Nanobody variants against RecX from Chloroflexota

Target, the regulatory protein RecX (possibly one domain of it): MAAAYAAAFLRFMQEITALTRQKRNPDRVNVFLDGEFAFGLAEISAARLRVGQSVSPDDIAVLQQEDTLEKAKQSAFRYISYRPRSIAEVERNLRGKSYDELVITQVVTRLQELQLLDDLSFTQFWVEQRETFKPRSALALRQELMQKGVARDIIDEALADVDETAVAHKAAAMRVNRWQHLPEDQFRKKMGGYLQRRGFNYAVIREITDELWENLSHDH

Starting nanobody (VHH): DVQLVESGGGLVQAGGSLRLSCAASGFTIGDYNMYWGRQAPGKGREWVSGINDGVGGTAYASSVKGRFTISRDNAKNTLYLQMNNLKPEDTALYYCAKGDIFEDDELYWGQGTQVTVSS

Predicted starting complex, target first:
């Protein structure tokens, strides 16, 4: 009994025979077990290992699970570094890279703990950036934020103080120079269609186009 | 064929200034939202600043607000980034981009120009 158990235990152990840095990815280390390539690890995980170390199958499984989580974390850090992201954006991004839900949950939870992932902050960023670069109606903004998975109460608070007419003026200002030379009927069609695609309702569009045309027709 | 070519990077002492240029071809820069981004060694790319199409409204990342100024010259089809009071933390490869910051697949990036700020 004891000798057979000891022999079976020794059969499960393998030896780390090499740890070699990857040339194309210097943050990664190739691990060799019993003279053959076995798997890659992040350099920080491989730093805890040494040539000659014995590892069990359970040790290997833990190392690979830790490496998967580390890869997912680094992927998410890169994704959020460009701009603020919603929780759902990060989840969809990791899911698209075939990480399982347990890993995704751990990454998202960690990013929230670090205050790097917050749907309120994301929503504030989104509204501010849209107003500068692509002014849209409150209804259109709500639809965009809902598609980003932001909770209704966060959206409602962010949009409560939006001045719809002021936003429509910003949108129109981005195009008025392109169409100011057109006859009235063509100007109204171009500007009206543009504001409609930005999500503004007919009453706002009429108000804005009437005001803009009156100003243009005064000859300055 | 769309092309963005950044220039004006270099080595500068902390507190110094640089002006980056981004020459655009294949499109009219005034018709698009244009951006600057940067990528420090070992880090992900970071949005820095943007200028809207049309009237030229601007926005800045909090880390550069008050120190950097984005502008463009539509006649030269060129985007600029004036960087003042440079800090070692500003060391990065700086890229210009055309597109929409919220549509990840719709951004077109240039090759970048290196800025190195010595302490």
């Amino acid at each position: 009994m004891a000798a057979a158990y000891a022999a079976a235990f020794l059969r499960f152990m393998q030896e780390i025979t090499a740890l070699t840095r990857q040339k194309r990815n210097p943050d990664r280390v190739n691990v060799f077990l019993d003279g053959e390539f076995a798997f890659g690890l992040a350099e920080i995980s491989a730093a805890r290992l040494r040539v000659g170390q014995s590892v069990s199958p359970d040790d290997i499984a833990v190392l690979q699970q830790e490496d998967t989580l580390e890869k997912a974390k680094q992927s998410a850090f890169r994704y959020i570094s460009y701009r603020p992201r919603s929780i759902a954006e990060v989840e969809r991004n990791l899911r698209g890279k075939s990480y399982d839900e347990l890993v995704i949950t751990q990454v998202v939870t960690r990013l929230q703990e670090l205050q790097l992932l917050d749907d309120l902050s994301f929503t504030q960023f989104w509204v501010e950036q849209r107003e500068t670069f692509k002014p849209r109606s409150a209804l259109a903004l709500r639809q965009e934020l809902m598609q980003k998975g932001v909770a209704r109460d966060i959206i409602d608070e962010a949009l409560a103080d939006v001045d719809e007419t002021a936003v429509a003026h910003k949108a129109a200002a981005m195009r008025v120079n392109r169409w100011q030379h057109l006859p009235e009927d063509q100007f109204r069609k171009k500007m009206g269609g543009y504001l409609q695609r930005r999500g503004f309702n007919y009453a706002v569009i009429r108000e804005i186009t009437d005001e803009l045309w009156e100003n243009l027709s005064h000859d300055h | 064929d769309v092309q963005l070519v950044e220039s004006g990077g270099g080595l500068v002492q902390a507190g110094g200034s640089l002006r980056l240029s981004c020459a655009a071809s294949g499109f009219t820069i005034g018709d698009y939202n244009m951006y600057w981004g940067r990528q420090a060694p070992g880090k992900g790319r970071e949005w820095v600043s943007g200028i809207n199409d049309g009237v030229g409204g601007t926005a800045y990342a909090s880390s550069v607000k008050g120190r950097f100024t984005i502008s463009r010259d539509n006649a030269k089809n060129t985007l600029y980034l004036q960087m003042n009071n440079l800090k070692p933390e500003d060391t990065a490869l700086y890229y210009c981009a055309k597109g929409d910051i919220f549509e990840d697949d719709e951004l077109y990036w240039g090759q970048g120009t290196q800025v190195t700020v010595s302490s």

The site spans three stretches of the target. One holds Ser81, Tyr82 and the loop residues Arg83 and Arg85. Another, mostly helical, runs from Phe125 to Lys134 and presents Phe133. The last is a helix bearing Ala173, Met174, Arg175 and Arg178. The starting binder meets the first with its framework and CDR3, the second mainly with its three CDR loops, and the third with CDR1 and CDR2.

Numbering is sequential along each chain and follows no antibody scheme. All structures and binding outcomes here are computed, not measured. Each candidate is made from, and compared with, the best design so far, called the working design.

Candidate 1. Editing Asn33 to Phe and Asp53 to Glu leaves the nanobody a far weaker binder in the prediction. In the working design, Asn33 of CDR1 rests against target Phe133 and hydrogen bonds to its backbone, while Asp53 of CDR2 forms a salt bridge with target Arg175. The candidate cannot be placed reliably on the target. A phenyl ring is bulkier than the Asn amide and cannot make its hydrogen bond, a plausible cause, though this pair alone does not separate the edits. Neither is kept.

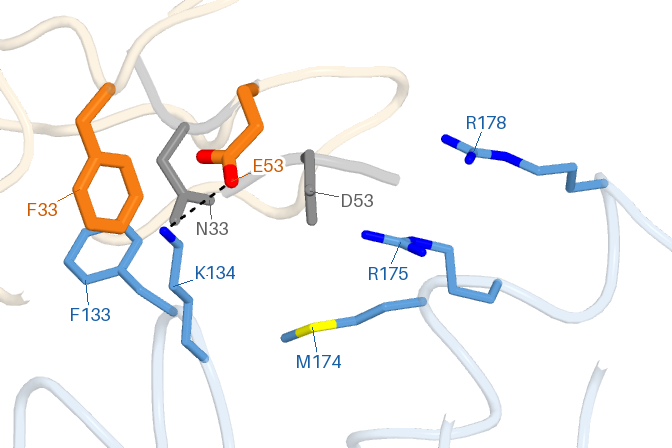
Asn33 to Phe and Asp53 to Glu, with old side chains in gray, new ones in orange, and target Phe133, Met174, Arg175 and Arg178 in blue. Here and below, any dashes link polar atoms that lie close in one sampled model; only those that persist from model to model count as bonds in the text.

Candidate 2. Once Asp53 to Glu is introduced alone, the nanobody is predicted to bind more tightly. Glu53 keeps the salt bridge to target Arg175, adds one to Arg178 and lies against Met174. Its extra methylene probably lets the carboxylate reach both arginines. Elsewhere, binder Asp31 gives up its bridge to Arg178, and binder Phe102 loses touch with target Phe125. Glu53 enters the working design, and the comparison points to Phe33 as the problem in candidate 1.

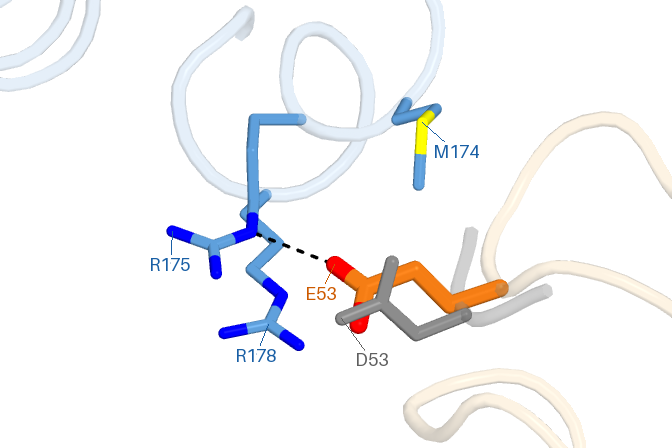
Asp53 to Glu beside target Met174, Arg175 and Arg178.

Candidate 3. The variant with Glu53 to Asp and Phe102 to Tyr is compared with the working design, and its predicted binding is far worse. The first edit shortens the acid that spans target Arg175 and Arg178. The second adds a hydroxyl to a CDR3 ring lying against target Trp126, Gln129 and Arg130. No dependable complex emerges. Since the starting design docks with Asp53, Tyr102 is the likelier cause. Both edits are dropped.

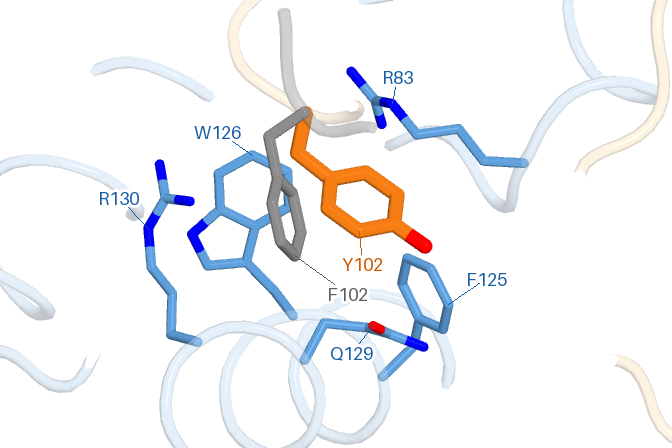
Phe102 to Tyr among target Arg83, Phe125, Trp126, Gln129 and Arg130.

Candidate 4. The outcome of Phe102 to Tyr alone is a large loss of predicted binding. Where Phe102 sits against target Trp126, Gln129 and Arg130, the Tyr variant has no trustworthy placement, even with Glu53 present. The added hydroxyl may lack room, or may be buried without a hydrogen bond partner. The working design is unchanged.

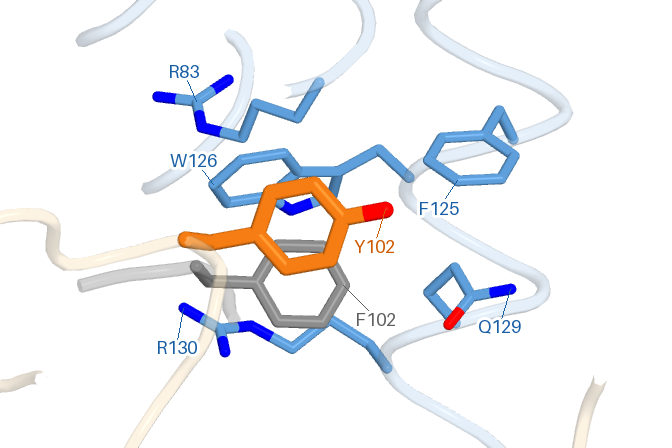
Phe102 to Tyr, with target Trp126, Gln129, Arg130 and their neighbours.

Candidate 5. Editing Ile101 to Val and Asp104 to Ser leaves a much weaker binder, as modelled. In CDR3 of the working design, Ile101 leans on target Tyr82 and Asp104 pairs with target Arg85. The candidate's position on the target is uncertain. Trimming a hydrophobic contact and removing a charge could each be costly, and their shares cannot be told apart. Neither edit is carried forward.

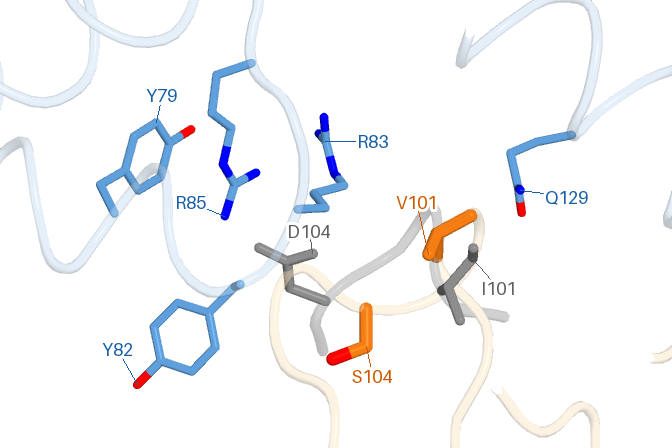
Ile101 to Val and Asp104 to Ser near target Tyr82, Arg83 and Arg85.

Candidate 6. Once Val55 to Gly and Asp104 to Glu are introduced, the nanobody becomes a tighter binder in the prediction. Val55 of CDR2 touches target Ala173, whereas Gly55 makes no lasting contact. Glu104 keeps the bridge to target Arg85, adds one to Arg83 and lies along Tyr82. Binder Phe102 also gains contact with target Arg83 and Phe125, and binder Glu53 settles against target Arg175, while binder Leu107 leaves Tyr82. The longer acid seems the likelier source of the gain, although it is not tested alone. Both edits join the working design.

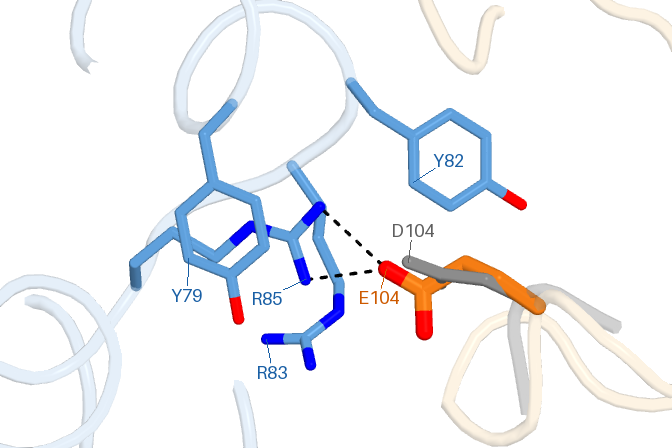
Asp104 to Glu beside target Tyr79, Tyr82, Arg83 and Arg85.

Candidate 7. The variant with Gly55 to Val and Phe102 to Gly is set against the working design, and its computed binding is better. The restored Val55 touches target Ala173 and Met174. Position 102 loses its ring contacts with target Arg83, Phe125, Trp126, Gln129 and Arg130, and makes a backbone hydrogen bond to Arg83 instead. Binder Ile101 trades packing against target Tyr82 for a backbone hydrogen bond to it, and framework Trp47 loses contact with target Gln129. Glycine may free CDR3 to bring its backbone into bonding position, but the valine could also account for the gain. Both edits are kept.

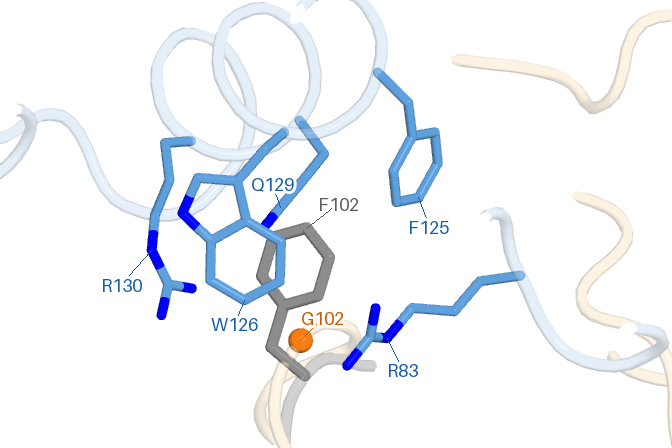
Phe102 to Gly among target Arg83, Phe125, Trp126, Gln129 and Arg130.

Candidate 8. The outcome of Asn52 to Trp is a large predicted loss of binding. Asn52 of CDR2 hydrogen bonds to the backbone of target Thr132 and fits against Phe133 and Met174. With Trp, no convincing bound arrangement appears. The indole is probably too large for this space and unable to reproduce the geometry of the amide's bond. Asn52 stays.

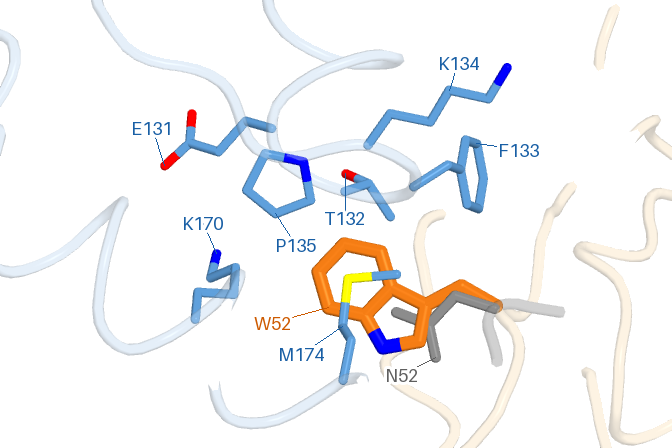
Asn52 to Trp near target Thr132, Phe133 and Met174.

Candidate 9. Editing Val55 to Gly and Glu104 to Asp leaves the nanobody a weaker predicted binder. Position 55 loses target Ala173 and Met174. Asp104 still bridges target Arg83 and Arg85 but no longer lies against Tyr82. Binder Ile101 and Leu107 now touch that tyrosine, though Ile101 loses its backbone bond to it, and binder Asp31 regains its bridge to target Arg178. Because the charge pairs at 104 survive, lost packing at either edited position is a reasonable explanation. The working design keeps Val55 and Glu104.

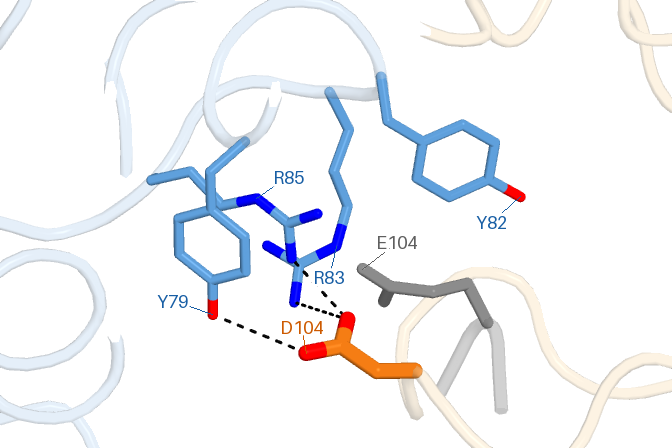
Glu104 to Asp beside target Tyr79, Tyr82, Arg83 and Arg85.

Candidate 10. Once Glu53 to Lys and Gly102 to Phe are introduced, the nanobody is expected to bind far more weakly. The edits replace the acid paired with target Arg175 and Arg178 and the glycine bonded to target Arg83, and the resulting complex is too uncertain to read. Earlier working designs accommodate Phe102, so repulsion between Lys53 and the arginines is the more probable cause. Neither edit is kept.

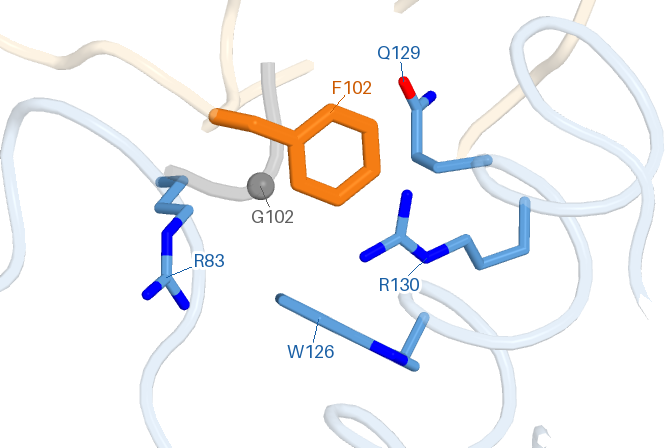
Gly102 to Phe with target Arg83, Trp126, Gln129 and Arg130.

Candidate 11. The variant with Asn33 to Leu and Val55 to Asp is weighed against the working design, and its modelled binding is far worse. Leu33 still touches target Phe133 but lacks the hydrogen bond to its backbone. Asp55 holds neither Ala173 nor Met174 of the target, a nonpolar patch with little to offer a charge. Binder Tyr35 also loses target Phe133, Glu53 its bridge to target Arg178, and Ile101 its bond to target Tyr82. New contacts from binder Asp31, Trp47 and Ile101 apparently do not compensate. Either edit could be responsible, and both are dropped.

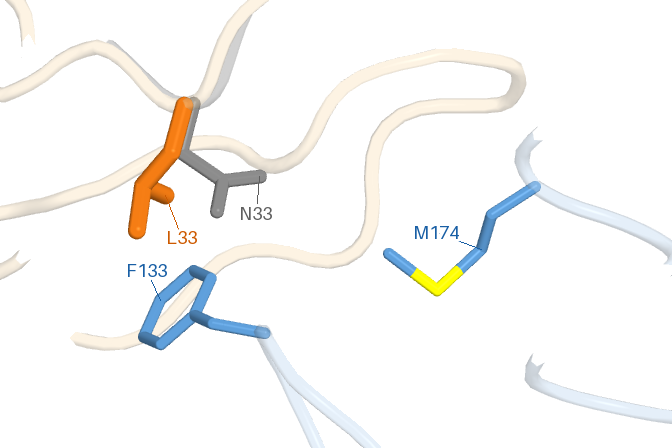
Asn33 to Leu beside target Phe133 and Met174.

Candidate 12. The outcome of Asp31 to Trp with Asn33 to Val is a large loss of computed binding. In the working design, Asp31 rests against target Arg178 and makes a backbone hydrogen bond to it, while Asn33 bonds to target Phe133. The candidate finds no reliable docking. Losing the amide at 33 may again matter, as may placing a bulky ring where an acid faces an arginine. CDR1 stays as it is.

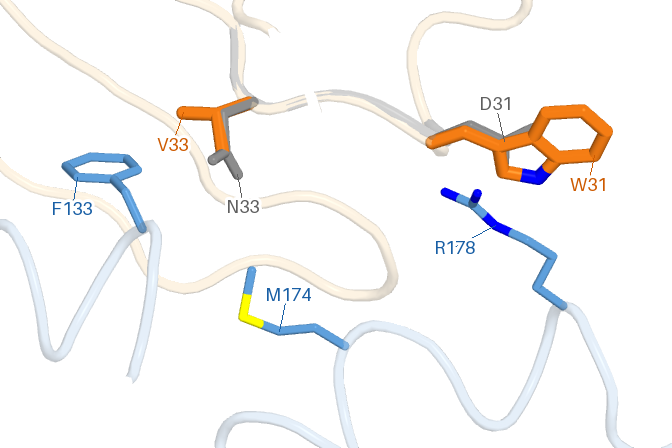
Asp31 to Trp and Asn33 to Val, overlaid on the working design's pose, with target Phe133, Met174 and Arg178.

Candidate 13. Editing Tyr35 to Leu and Glu53 to Trp leaves a binder predicted to be far weaker. The nanobody sits differently on the target. Position 35 moves from target Phe133 to Ser81, and position 53 leaves target Met174, Arg175 and Arg178 for Pro84 and Phe125. Removing an aromatic contact and the salt bridges together probably undermines the original orientation. Neither edit is carried forward.

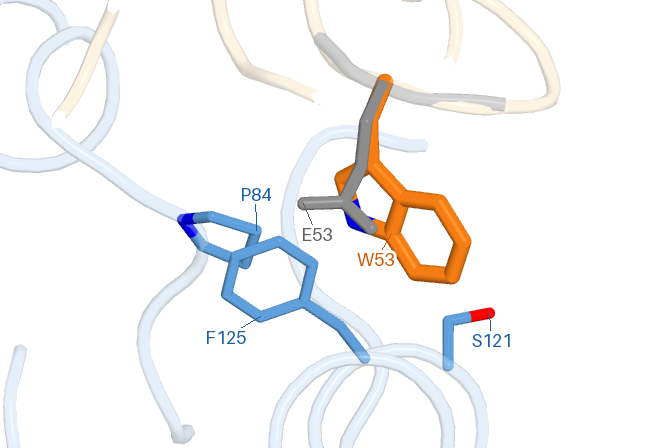
Glu53 to Trp, with the working design overlaid on the candidate's pose, near target Pro84, Ser121 and Phe125.

Candidate 14. Once Asn33 to Pro and Tyr35 to Phe are introduced, predicted binding becomes much weaker. Both original residues touch target Phe133, and their replacements cannot be located with confidence. Proline removes the side-chain amide and may distort CDR1, while Phe keeps the ring at 35 without its hydroxyl. Proline looks the harsher change, but the pair does not prove it responsible. Both are set aside.

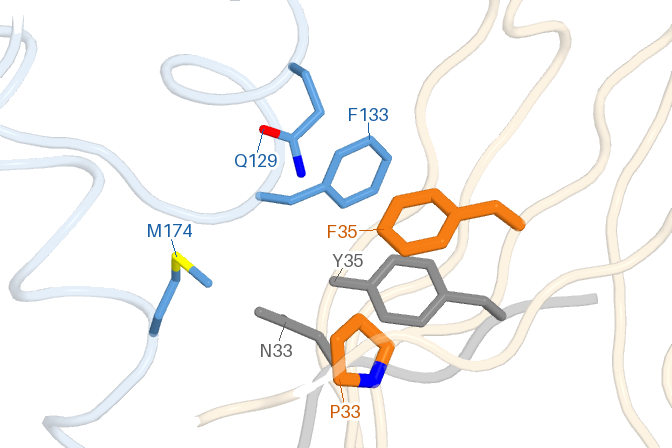
Asn33 to Pro and Tyr35 to Phe near target Gln129, Phe133 and Met174.

Candidate 15. The variant with Gly50 to Tyr and Gly102 to Ser is compared with the working design, and its predicted binding is far worse. Gly50 of CDR2 only grazes target Phe133, and Gly102 bonds through its backbone to target Arg83. No credible complex is obtained for the candidate. Tyr50 might crowd Phe133, or Ser102 might alter the shape of CDR3, but the contacts do not settle this. Both glycines stay.

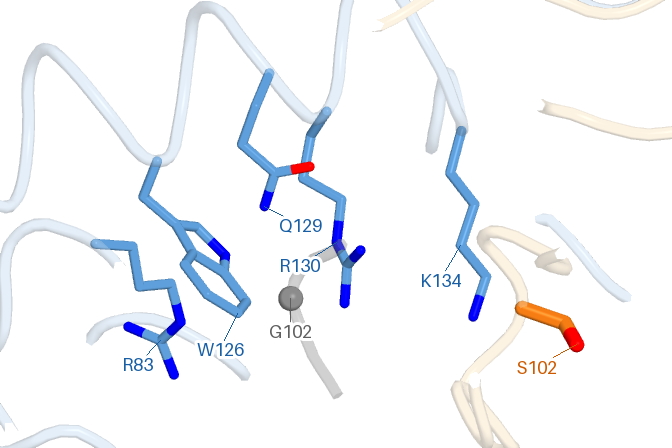
Gly102 to Ser, overlaid on the working design's pose, with target Arg83, Trp126, Gln129, Arg130 and Lys134.

The best design overall is candidate 7, which differs from the start by Asp53 to Glu, Phe102 to Gly and Asp104 to Glu. It is predicted to bind far better than the start, and its interface is modelled with confidence.

Final nanobody: DVQLVESGGGLVQAGGSLRLSCAASGFTIGDYNMYWGRQAPGKGREWVSGINEGVGGTAYASSVKGRFTISRDNAKNTLYLQMNNLKPEDTALYYCAKGDIGEEDELYWGQGTQVTVSS

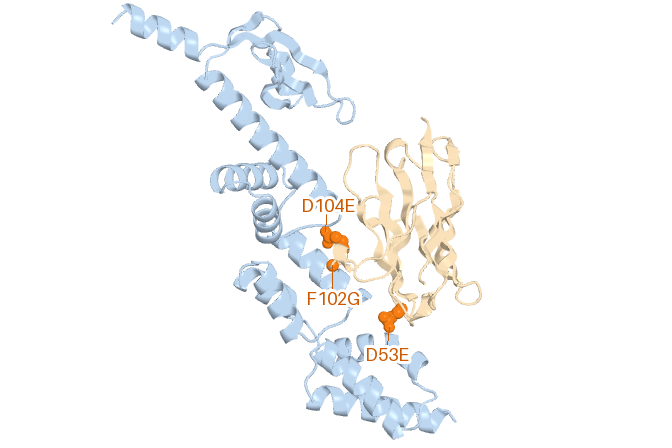
The whole final complex, with the target in pale blue, the binder in pale orange and the side chains that differ from the start as orange spheres.

For this target, the predictions favor acids facing its basic residues and a close fit around its Tyr82 and Phe133. Binder Glu53 spans target Arg175 and Arg178, Glu104 spans target Arg83 and Arg85, and Asp100 pairs with target Arg130 and Lys134. The preference for Glu over Asp is shown directly at 53 and only suggested at 104.

Around target Phe133, the favored binder keeps compact, backbone-bonding amides at 33 and 52, along with Tyr35, Gly50 and Ala59, while a small hydrophobic Val55 covers target Ala173 and Met174. Framework Arg45, Trp47 and Trp109, never edited here, hold target Tyr82, and binder Ile101 and Gly102 add backbone bonds to target Tyr82 and Arg83.

The predictions argue most clearly against Phe at binder position 33, Trp at 52 and Tyr at 102. On the weaker evidence of paired edits, they also discourage other nonpolar replacements of Asn33, a positive or bulky residue at 53, an acid at 55, loss of the acid at 104, and large rings at 31 or 50.